Target, the bacterial molybdopterin synthase sulfur carrier subunit: MRVRLRFFAALRERMGARAERSVEPGTTVGALWRALVAERPELAATRVRFAVNETYVEPSHRLADGDEVAFFPPVSGGA

Starting antibody Fv, heavy and light variable domains: VH: QVQLVESGGGLVQPGGSLRLSCAASGLTSGITVDNWVRQAPGKGLEWVSVIFRNGTTFYADSVKGRFTISRHNSKNTLYLEMNSLRPEDTAVYYCARVLVLQGGVDVVWGQGTTVTVSS VL: DIQLTQSPSSLSASVGDRVTITCQASQDISGLLNWYQQKPGKAPKLLIYDAVLLQTGVPSRFSASGSGTDFTFTISSLQPEDIATYYCQHYDDGSGGTDTFGGGTKVEIK

Predicted complex (target, then binder):
Amino acid sequence: MRVRLRFFAALRERMGARAERSVEPGTTVGALWRALVAERPELAATRVRFAVNETYVEPSHRLADGDEVAFFPPVSGGA
Amino acid sequence: QVQLVESGGGLVQPGGSLRLSCAASGLTSGITVDNWVRQAPGKGLEWVSVIFRNGTTFYADSVKGRFTISRHNSKNTLYLEMNSLRPEDTAVYYCARVLVLQGGVDVVWGQGTTVTVSS
Amino acid sequence: DIQLTQSPSSLSASVGDRVTITCQASQDISGLLNWYQQKPGKAPKLLIYDAVLLQTGVPSRFSASGSGTDFTFTISSLQPEDIATYYCQHYDDGSGGTDTFGGGTKVEIK
């Protein structure tokens, strides 16, 4: 299945604003992030938060075909 | 069935050197990220170093400049070259391979090799 | 640098008891936290990844929750084979110089 990737702030500078990626069914956002870091280790210096289709999600969230996944730094002030 | 076996541990004097090896066997599909993790006697786990598929490496501050992680891809072997050893480097050293799976993650550990740094 | 603080450092409980361990991160790590079990004399074993996801083959009595800075690991009914030290780990696989493991929690049977 295919997902669209969006990168914000420092992540945008390193990855570009947009990308597309093929993933296996059942892939979680956290697994996707781990794969991106394994390919581009410079990403590991940046803490990350996730959104799918403009809704904040946890790394355990499972992706669906056509999802838009956004990666951005954590919001100041916590949770 | 990935299996990891560490070797090269032993007794060494302060200021000495050792090279640890971690031989991997079994079929690995996908991307791997290889780590050394150590555990001093009676203490907790301490991350030491990581090497990524593209050869990028990172080190804990406690070992920077003294330890070098490397990998021989054709031999499927991970190395840790340890120089200027100190008594506080005394530990069991584990290699750990993160298997980056599109549907999940797994971490495979070796059984460890013991390094003792003592006069 | 991210620091992980586990509580308690040790505990003793009876078979069948509910056991709870906490891990607090010095900064928001967005649920990017693993839990490991290490039995005496053995290498660590991954039990839980991404704060909540149970690894294949791990008994359902193990569970975990949390996000941000506060994480909890639970054994719903302690068994004799659960004698081990448990570690939380933030997997920041490239930040360099950071302590990626909590201090551990030793679990013993009364």

The site spans a helical stretch of the target from Gly30 to Ala44, the segment from Val23 to Thr28 that leads into it, Arg47 to Phe50, and a loop from Glu58 to Ser60. It mixes nonpolar surface with charged side chains. Antibody residues are marked heavy or light, and all others belong to the target. Numbering runs sequentially along each chain.

All structures and effects on binding described here are computed predictions, not measurements. Each round mutates the parent, meaning the best design so far, and is compared with it.

## Round 1: light Ser30

Light Ser30 to Asp gives a large predicted loss. In the parent, this CDR-L1 serine hydrogen bonds to the backbone of target Val48, and the mutant has no reliable placement on the target. A serine hydroxyl can donate a hydrogen bond, whereas a charged aspartate only accepts them, which may explain why it cannot stand in.

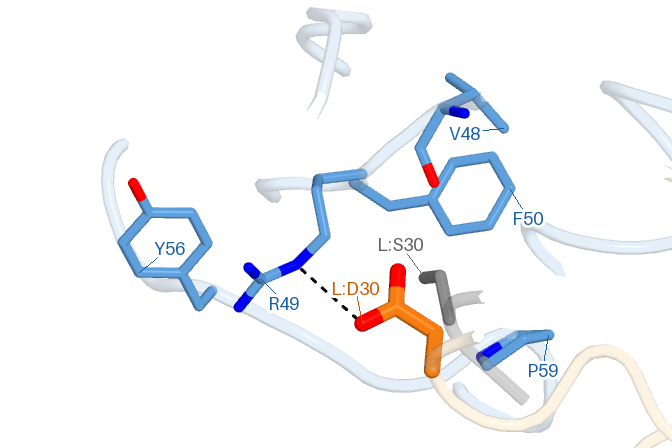
Light Ser30 to Asp near target Val48, Arg49 and Phe50, with the old side chain in gray, the new one in orange and target residues in blue. These views use one predicted model apiece and draw its polar contacts as dashes; only those that persist from model to model count as bonds in the text.

## Round 2: light Gly31 and Leu53

Light Gly31 to Asp, together with light Leu53 to Val, brings a large predicted loss. The CDR-L1 glycine had grazed target Glu58 and Pro59, while the CDR-L2 leucine lay against Ser60. The new complex is too uncertain to read contacts from. Crowding or repulsion near Glu58 and the shorter reach of valine are both possible causes.

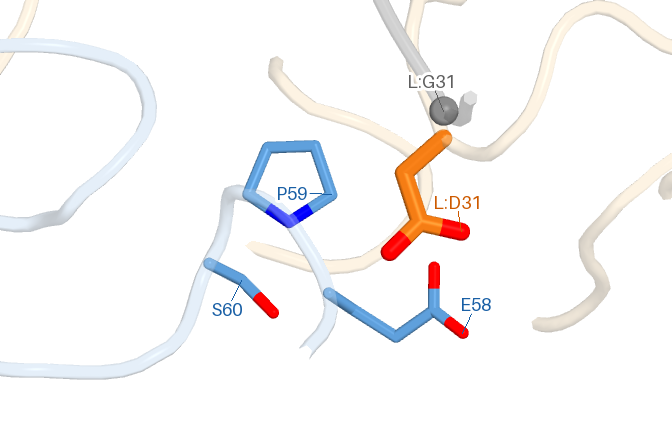
Light Gly31 to Asp beside target Glu58, Pro59 and Ser60.

## Round 3: light Asp50 and Ser95

Pairing light Asp50 to Thr with light Ser95 to Ile produces a large predicted loss. The aspartate, in CDR-L2, forms a salt bridge with target Arg34 and rests against Pro59, while the CDR-L3 serine only brushes Ala44. No dependable binding mode emerges. The missing charge is the likelier cause, though this round cannot separate the mutations.

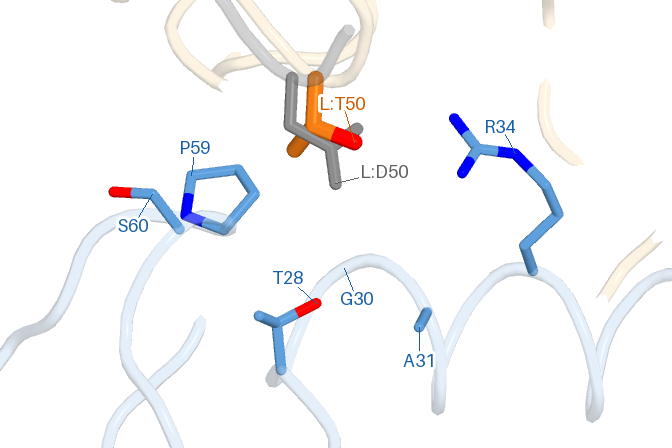
Light Asp50 to Thr, overlaid on the parent's pose, near target Arg34 and Pro59.

## Round 4: light Asp50

On its own, light Asp50 to Leu causes a large predicted loss. Leucine could in principle cover target Pro59, but it cannot pair with the positive charge of Arg34, and the antibody no longer docks convincingly. Replacing this aspartate is enough to unsettle the modelled interface.

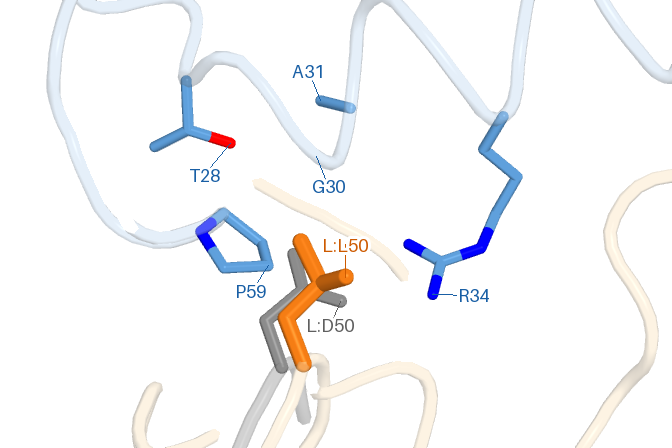
Light Asp50 to Leu, overlaid on the parent's pose, near target Ala31, Arg34 and Pro59.

## Round 5: light Asp93

Light Asp93 to Gly yields a predicted gain, and the mutant becomes the parent. The CDR-L3 aspartate had only skimmed target Ala44, and the glycine makes similarly faint contact with Val37. These contacts do not explain the gain. Possibly it helps to remove a charge beside nonpolar surface, or to let the loop bend more freely.

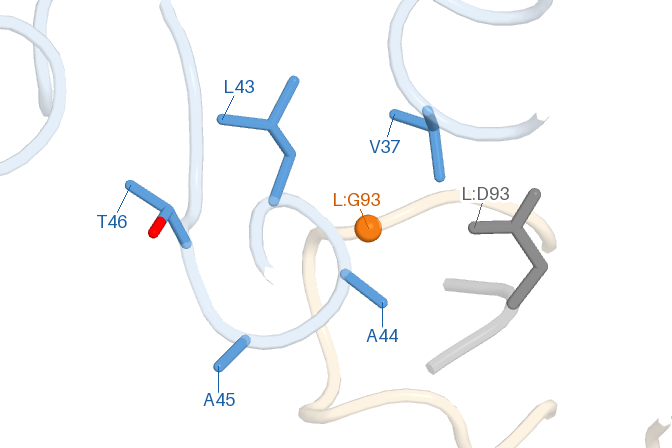
Light Asp93 to Gly near target Val37 and Ala44, with the old binder overlaid on the new pose.

## Round 6: light Asp50

With light Asp50 to Pro, the result is a large predicted loss. The mutant has no trustworthy pose, and proline cannot supply the salt bridge to target Arg34. Its ring may also strain the loop, but the absent negative charge is what it shares with threonine and leucine.

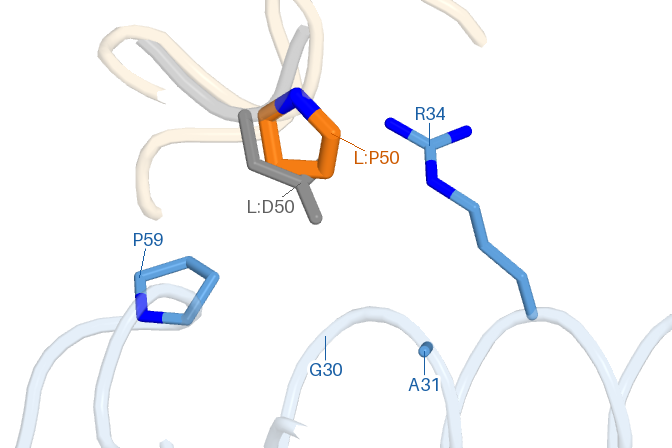
Light Asp50 to Pro, overlaid on the parent's pose, near target Arg34 and Pro59.

## Round 7: light Gly31

Light Gly31 to Trp leads to a predicted loss. Where glycine hardly reached target Pro59, the indole lies against Gly30, Trp33, Phe50 and Pro59, and the antibody shifts on the target. Heavy Leu101 gains contact with Thr27 and Ala35, and light Asp28 trades its salt bridge with Arg49 for one with Arg47.

The shift also breaks the hydrogen bond from light Ser30 to Val48 and the contact of heavy Gln102 with Glu24. The added nonpolar contact apparently does not repay the rearrangement.

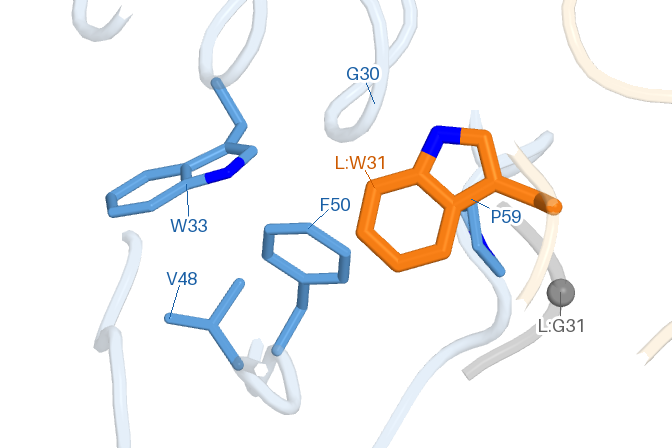
Light Gly31 to Trp among target Gly30, Trp33, Phe50 and Pro59.

## Round 8: heavy Gly103 and light Gly94

Combining heavy Gly103 to Lys with light Gly94 to Ala gives a predicted gain, and both carry forward. In CDR-H3, the glycine had been just within reach of target Gly26 and Thr27. The lysine lies along Gly26 and hydrogen bonds to the backbone of Pro25, a natural role for a long side chain with a donor at its tip.

Light position 94 has no lasting target contact before or after. Elsewhere, light Tyr91 gains a hydrogen bond to Arg34, and heavy Ile31 loses contact with Glu39. The lysine is the more obvious contributor, but neither mutation is tested alone.

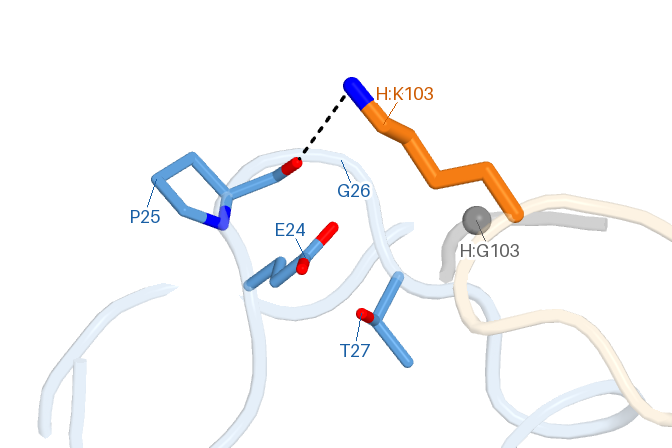
Heavy Gly103 to Lys beside target Glu24, Pro25, Gly26 and Thr27.

## Round 9: heavy Val105

A predicted gain follows from heavy Val105 to Met, which joins the parent. Both side chains sit against target Arg34, and heavy Val100, also in CDR-H3, now contacts Ala38. The longer, more flexible methionine may fit the arginine's aliphatic stem better than branched valine does, letting the loop settle onto the helix.

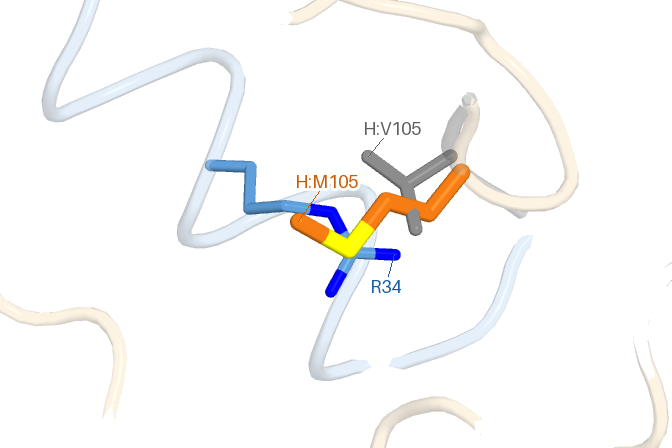
Heavy Val105 to Met next to target Arg34.

## Round 10: heavy Leu101 and light Tyr49

Heavy Leu101 to Glu plus light Tyr49 to Phe comes out as a predicted loss. Old and new side chains alike are peripheral, with the CDR-H3 position near target Ala31 and the light framework position near Arg34. Light Ser67 gains a hydrogen bond to Glu58, but heavy Lys103 comes away from Gly26. A small disturbance of CDR-H3 is plausible, though the direct contacts offer no explanation.

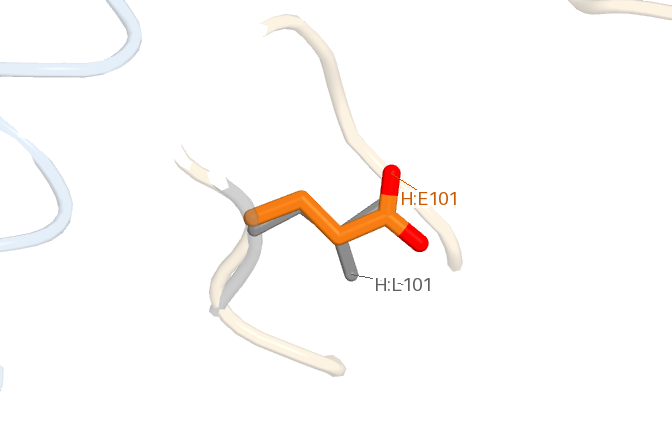
Heavy Leu101 to Glu, with no target residue close enough to be drawn.

## Round 11: light Gly31

For light Gly31 to Asn, the predicted loss is large. The glycine's slight contact with target Glu58 and Pro59 gives way to a complex that cannot be modelled with confidence. Asparagine is neutral and modest in size, so charge alone cannot explain this position's sensitivity. Space may be tight, or the loop may need glycine's backbone freedom.

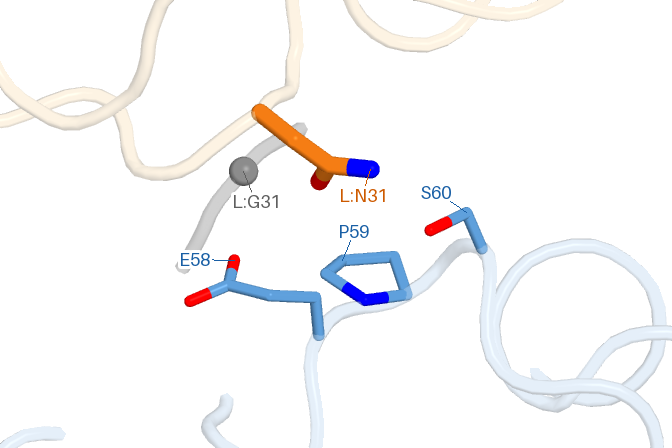
Light Gly31 to Asn beside target Glu58, Pro59 and Ser60.

## Round 12: heavy Phe52

Heavy Phe52 to Tyr leaves predicted binding about the same, so the parent stays. The CDR-H2 ring still covers target Val37, Ala38 and Pro41 but no longer Ala44. Heavy Phe58 picks up Pro41, and heavy Gln102 hydrogen bonds to the backbone of Glu24. The ring seems to be what matters on this nonpolar patch, with the hydroxyl merely tolerated.

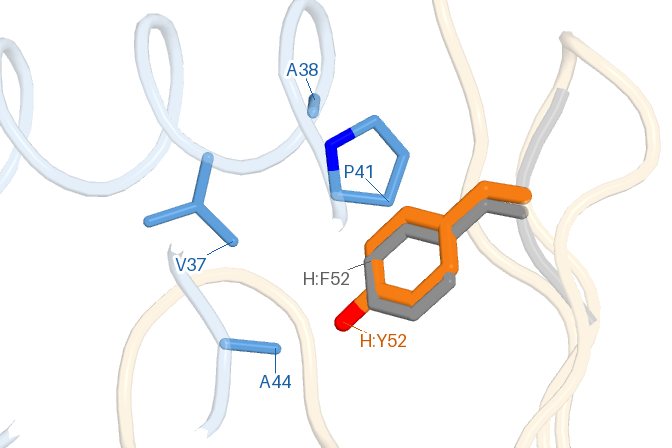
Heavy Phe52 to Tyr against target Val37, Ala38, Pro41 and Ala44.

## Round 13: heavy Leu101 and light Leu32

Together, heavy Leu101 to Ile and light Leu32 to Val register a predicted loss. Isoleucine, like leucine, only grazes target Ala31. In CDR-L1, the leucine had fitted against Phe50 and Pro59, which the shorter valine scarcely reaches. That looser fit is the likelier cause, though it is not isolated, and a new hydrogen bond from heavy Gln102 to the Glu24 backbone does not compensate.

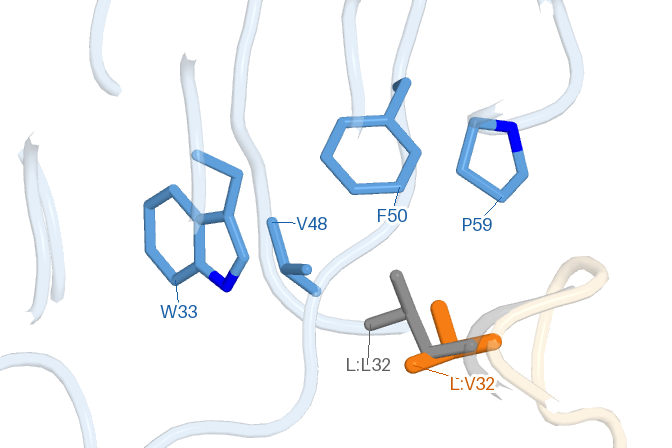
Light Leu32 to Val near target Trp33, Phe50 and Pro59.

## Round 14: heavy Ile31 and light Gly31

Heavy Ile31 to Leu with light Gly31 to Phe results in a large predicted loss. The CDR-H1 isoleucine had only faint contact with target Ala38, as did the glycine with Glu58 and Pro59. The mutant's placement is unreliable. Earlier rounds cast suspicion on the phenylalanine, but the heavy mutation may contribute too.

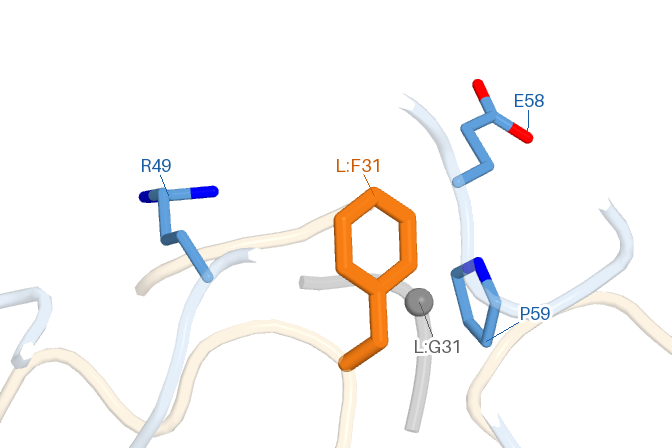
Light Gly31 to Phe near target Arg49, Glu58 and Pro59.

## Round 15: heavy Leu101 and light Gly31

The combination of heavy Leu101 to Pro and light Gly31 to Glu shows a large predicted loss. Proline exchanges a marginal contact with target Ala31 for one with Ala35. The glutamate presses against Glu58 and Pro59 and hydrogen bonds to the side chain and backbone of Ser60, but brings its negative charge close to that of Glu58.

Light Ser30 abandons the Val48 backbone for Glu58, which light Ser67 also bonds. Heavy Lys103 moves from Gly26 to Glu24, and heavy Gln102 loses its contact there. Repulsion and displaced contacts probably outweigh the new bonds, and the proline may add strain.

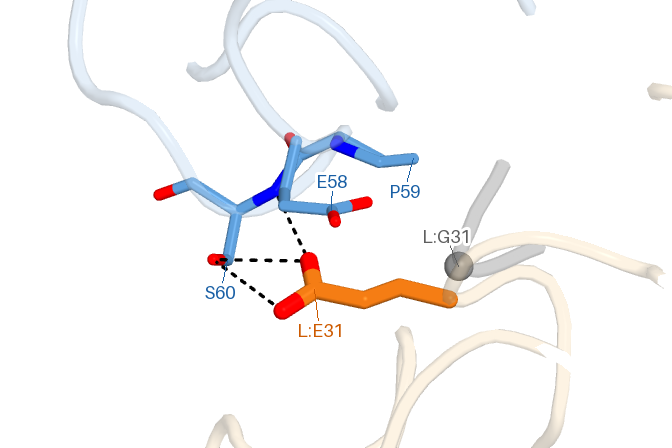
Light Gly31 to Glu beside target Glu58, Pro59 and Ser60.

## Round 16: light Gly96

Light Gly96 to Ser makes no appreciable predicted difference and is not kept. The CDR-L3 glycine had no consistent target contact, while serine leans against target Ala44. So small a contact at the rim seems to add little.

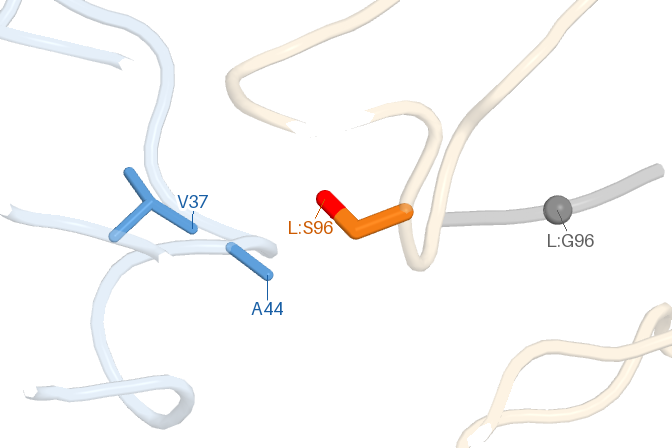
Light Gly96 to Ser near target Val37 and Ala44, with the old binder overlaid on the new pose.

## What this target wants

The best design is the parent from round 9, carrying light Asp93 to Gly, light Gly94 to Ala, heavy Gly103 to Lys and heavy Val105 to Met. It shows a large predicted gain over the start, with a confidently modelled interface.

Final sequence: VH: QVQLVESGGGLVQPGGSLRLSCAASGLTSGITVDNWVRQAPGKGLEWVSVIFRNGTTFYADSVKGRFTISRHNSKNTLYLEMNSLRPEDTAVYYCARVLVLQKGMDVVWGQGTTVTVSS VL: DIQLTQSPSSLSASVGDRVTITCQASQDISGLLNWYQQKPGKAPKLLIYDAVLLQTGVPSRFSASGSGTDFTFTISSLQPEDIATYYCQHYDGASGGTDTFGGGTKVEIK

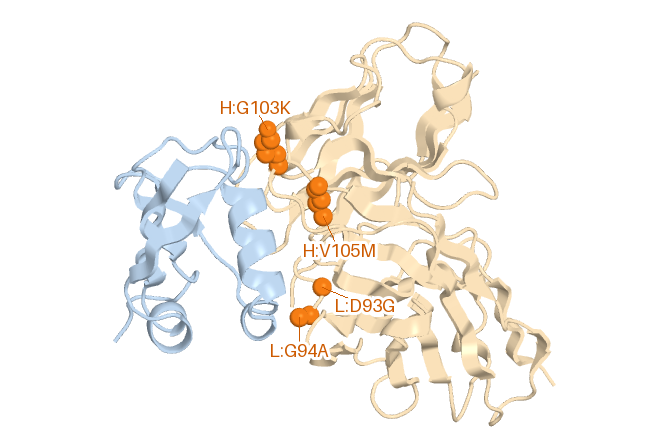
The final complex, with the target in pale blue, the binder in pale orange and side chains that differ from the start as orange spheres.

The predictions favor surrounding target Arg34 with a negative charge at light 50, a hydrogen-bonding tyrosine at light 91, the backbone of heavy Gly104 and a flexible nonpolar methionine at heavy 105. In CDR-L1, they favor serine at light 30 for the Val48 backbone, glycine at light 31 and, less certainly, leucine at light 32 to reach Phe50 and Pro59. Light Gln27 and Asp28, never mutated here, meet Arg47 and Arg49.

On the heavy side, an aromatic ring at position 52 suits the patch from Val37 to Ala44, and a long hydrogen bond donor at 103 appears to suit the Pro25 backbone. In CDR-L3, glycine is preferred to aspartate at light 93.

The predictions argue against removing the charge of light Asp50, placing aspartate at light 30, or adding a side chain at light 31, where even extensive new contacts come with established ones being lost.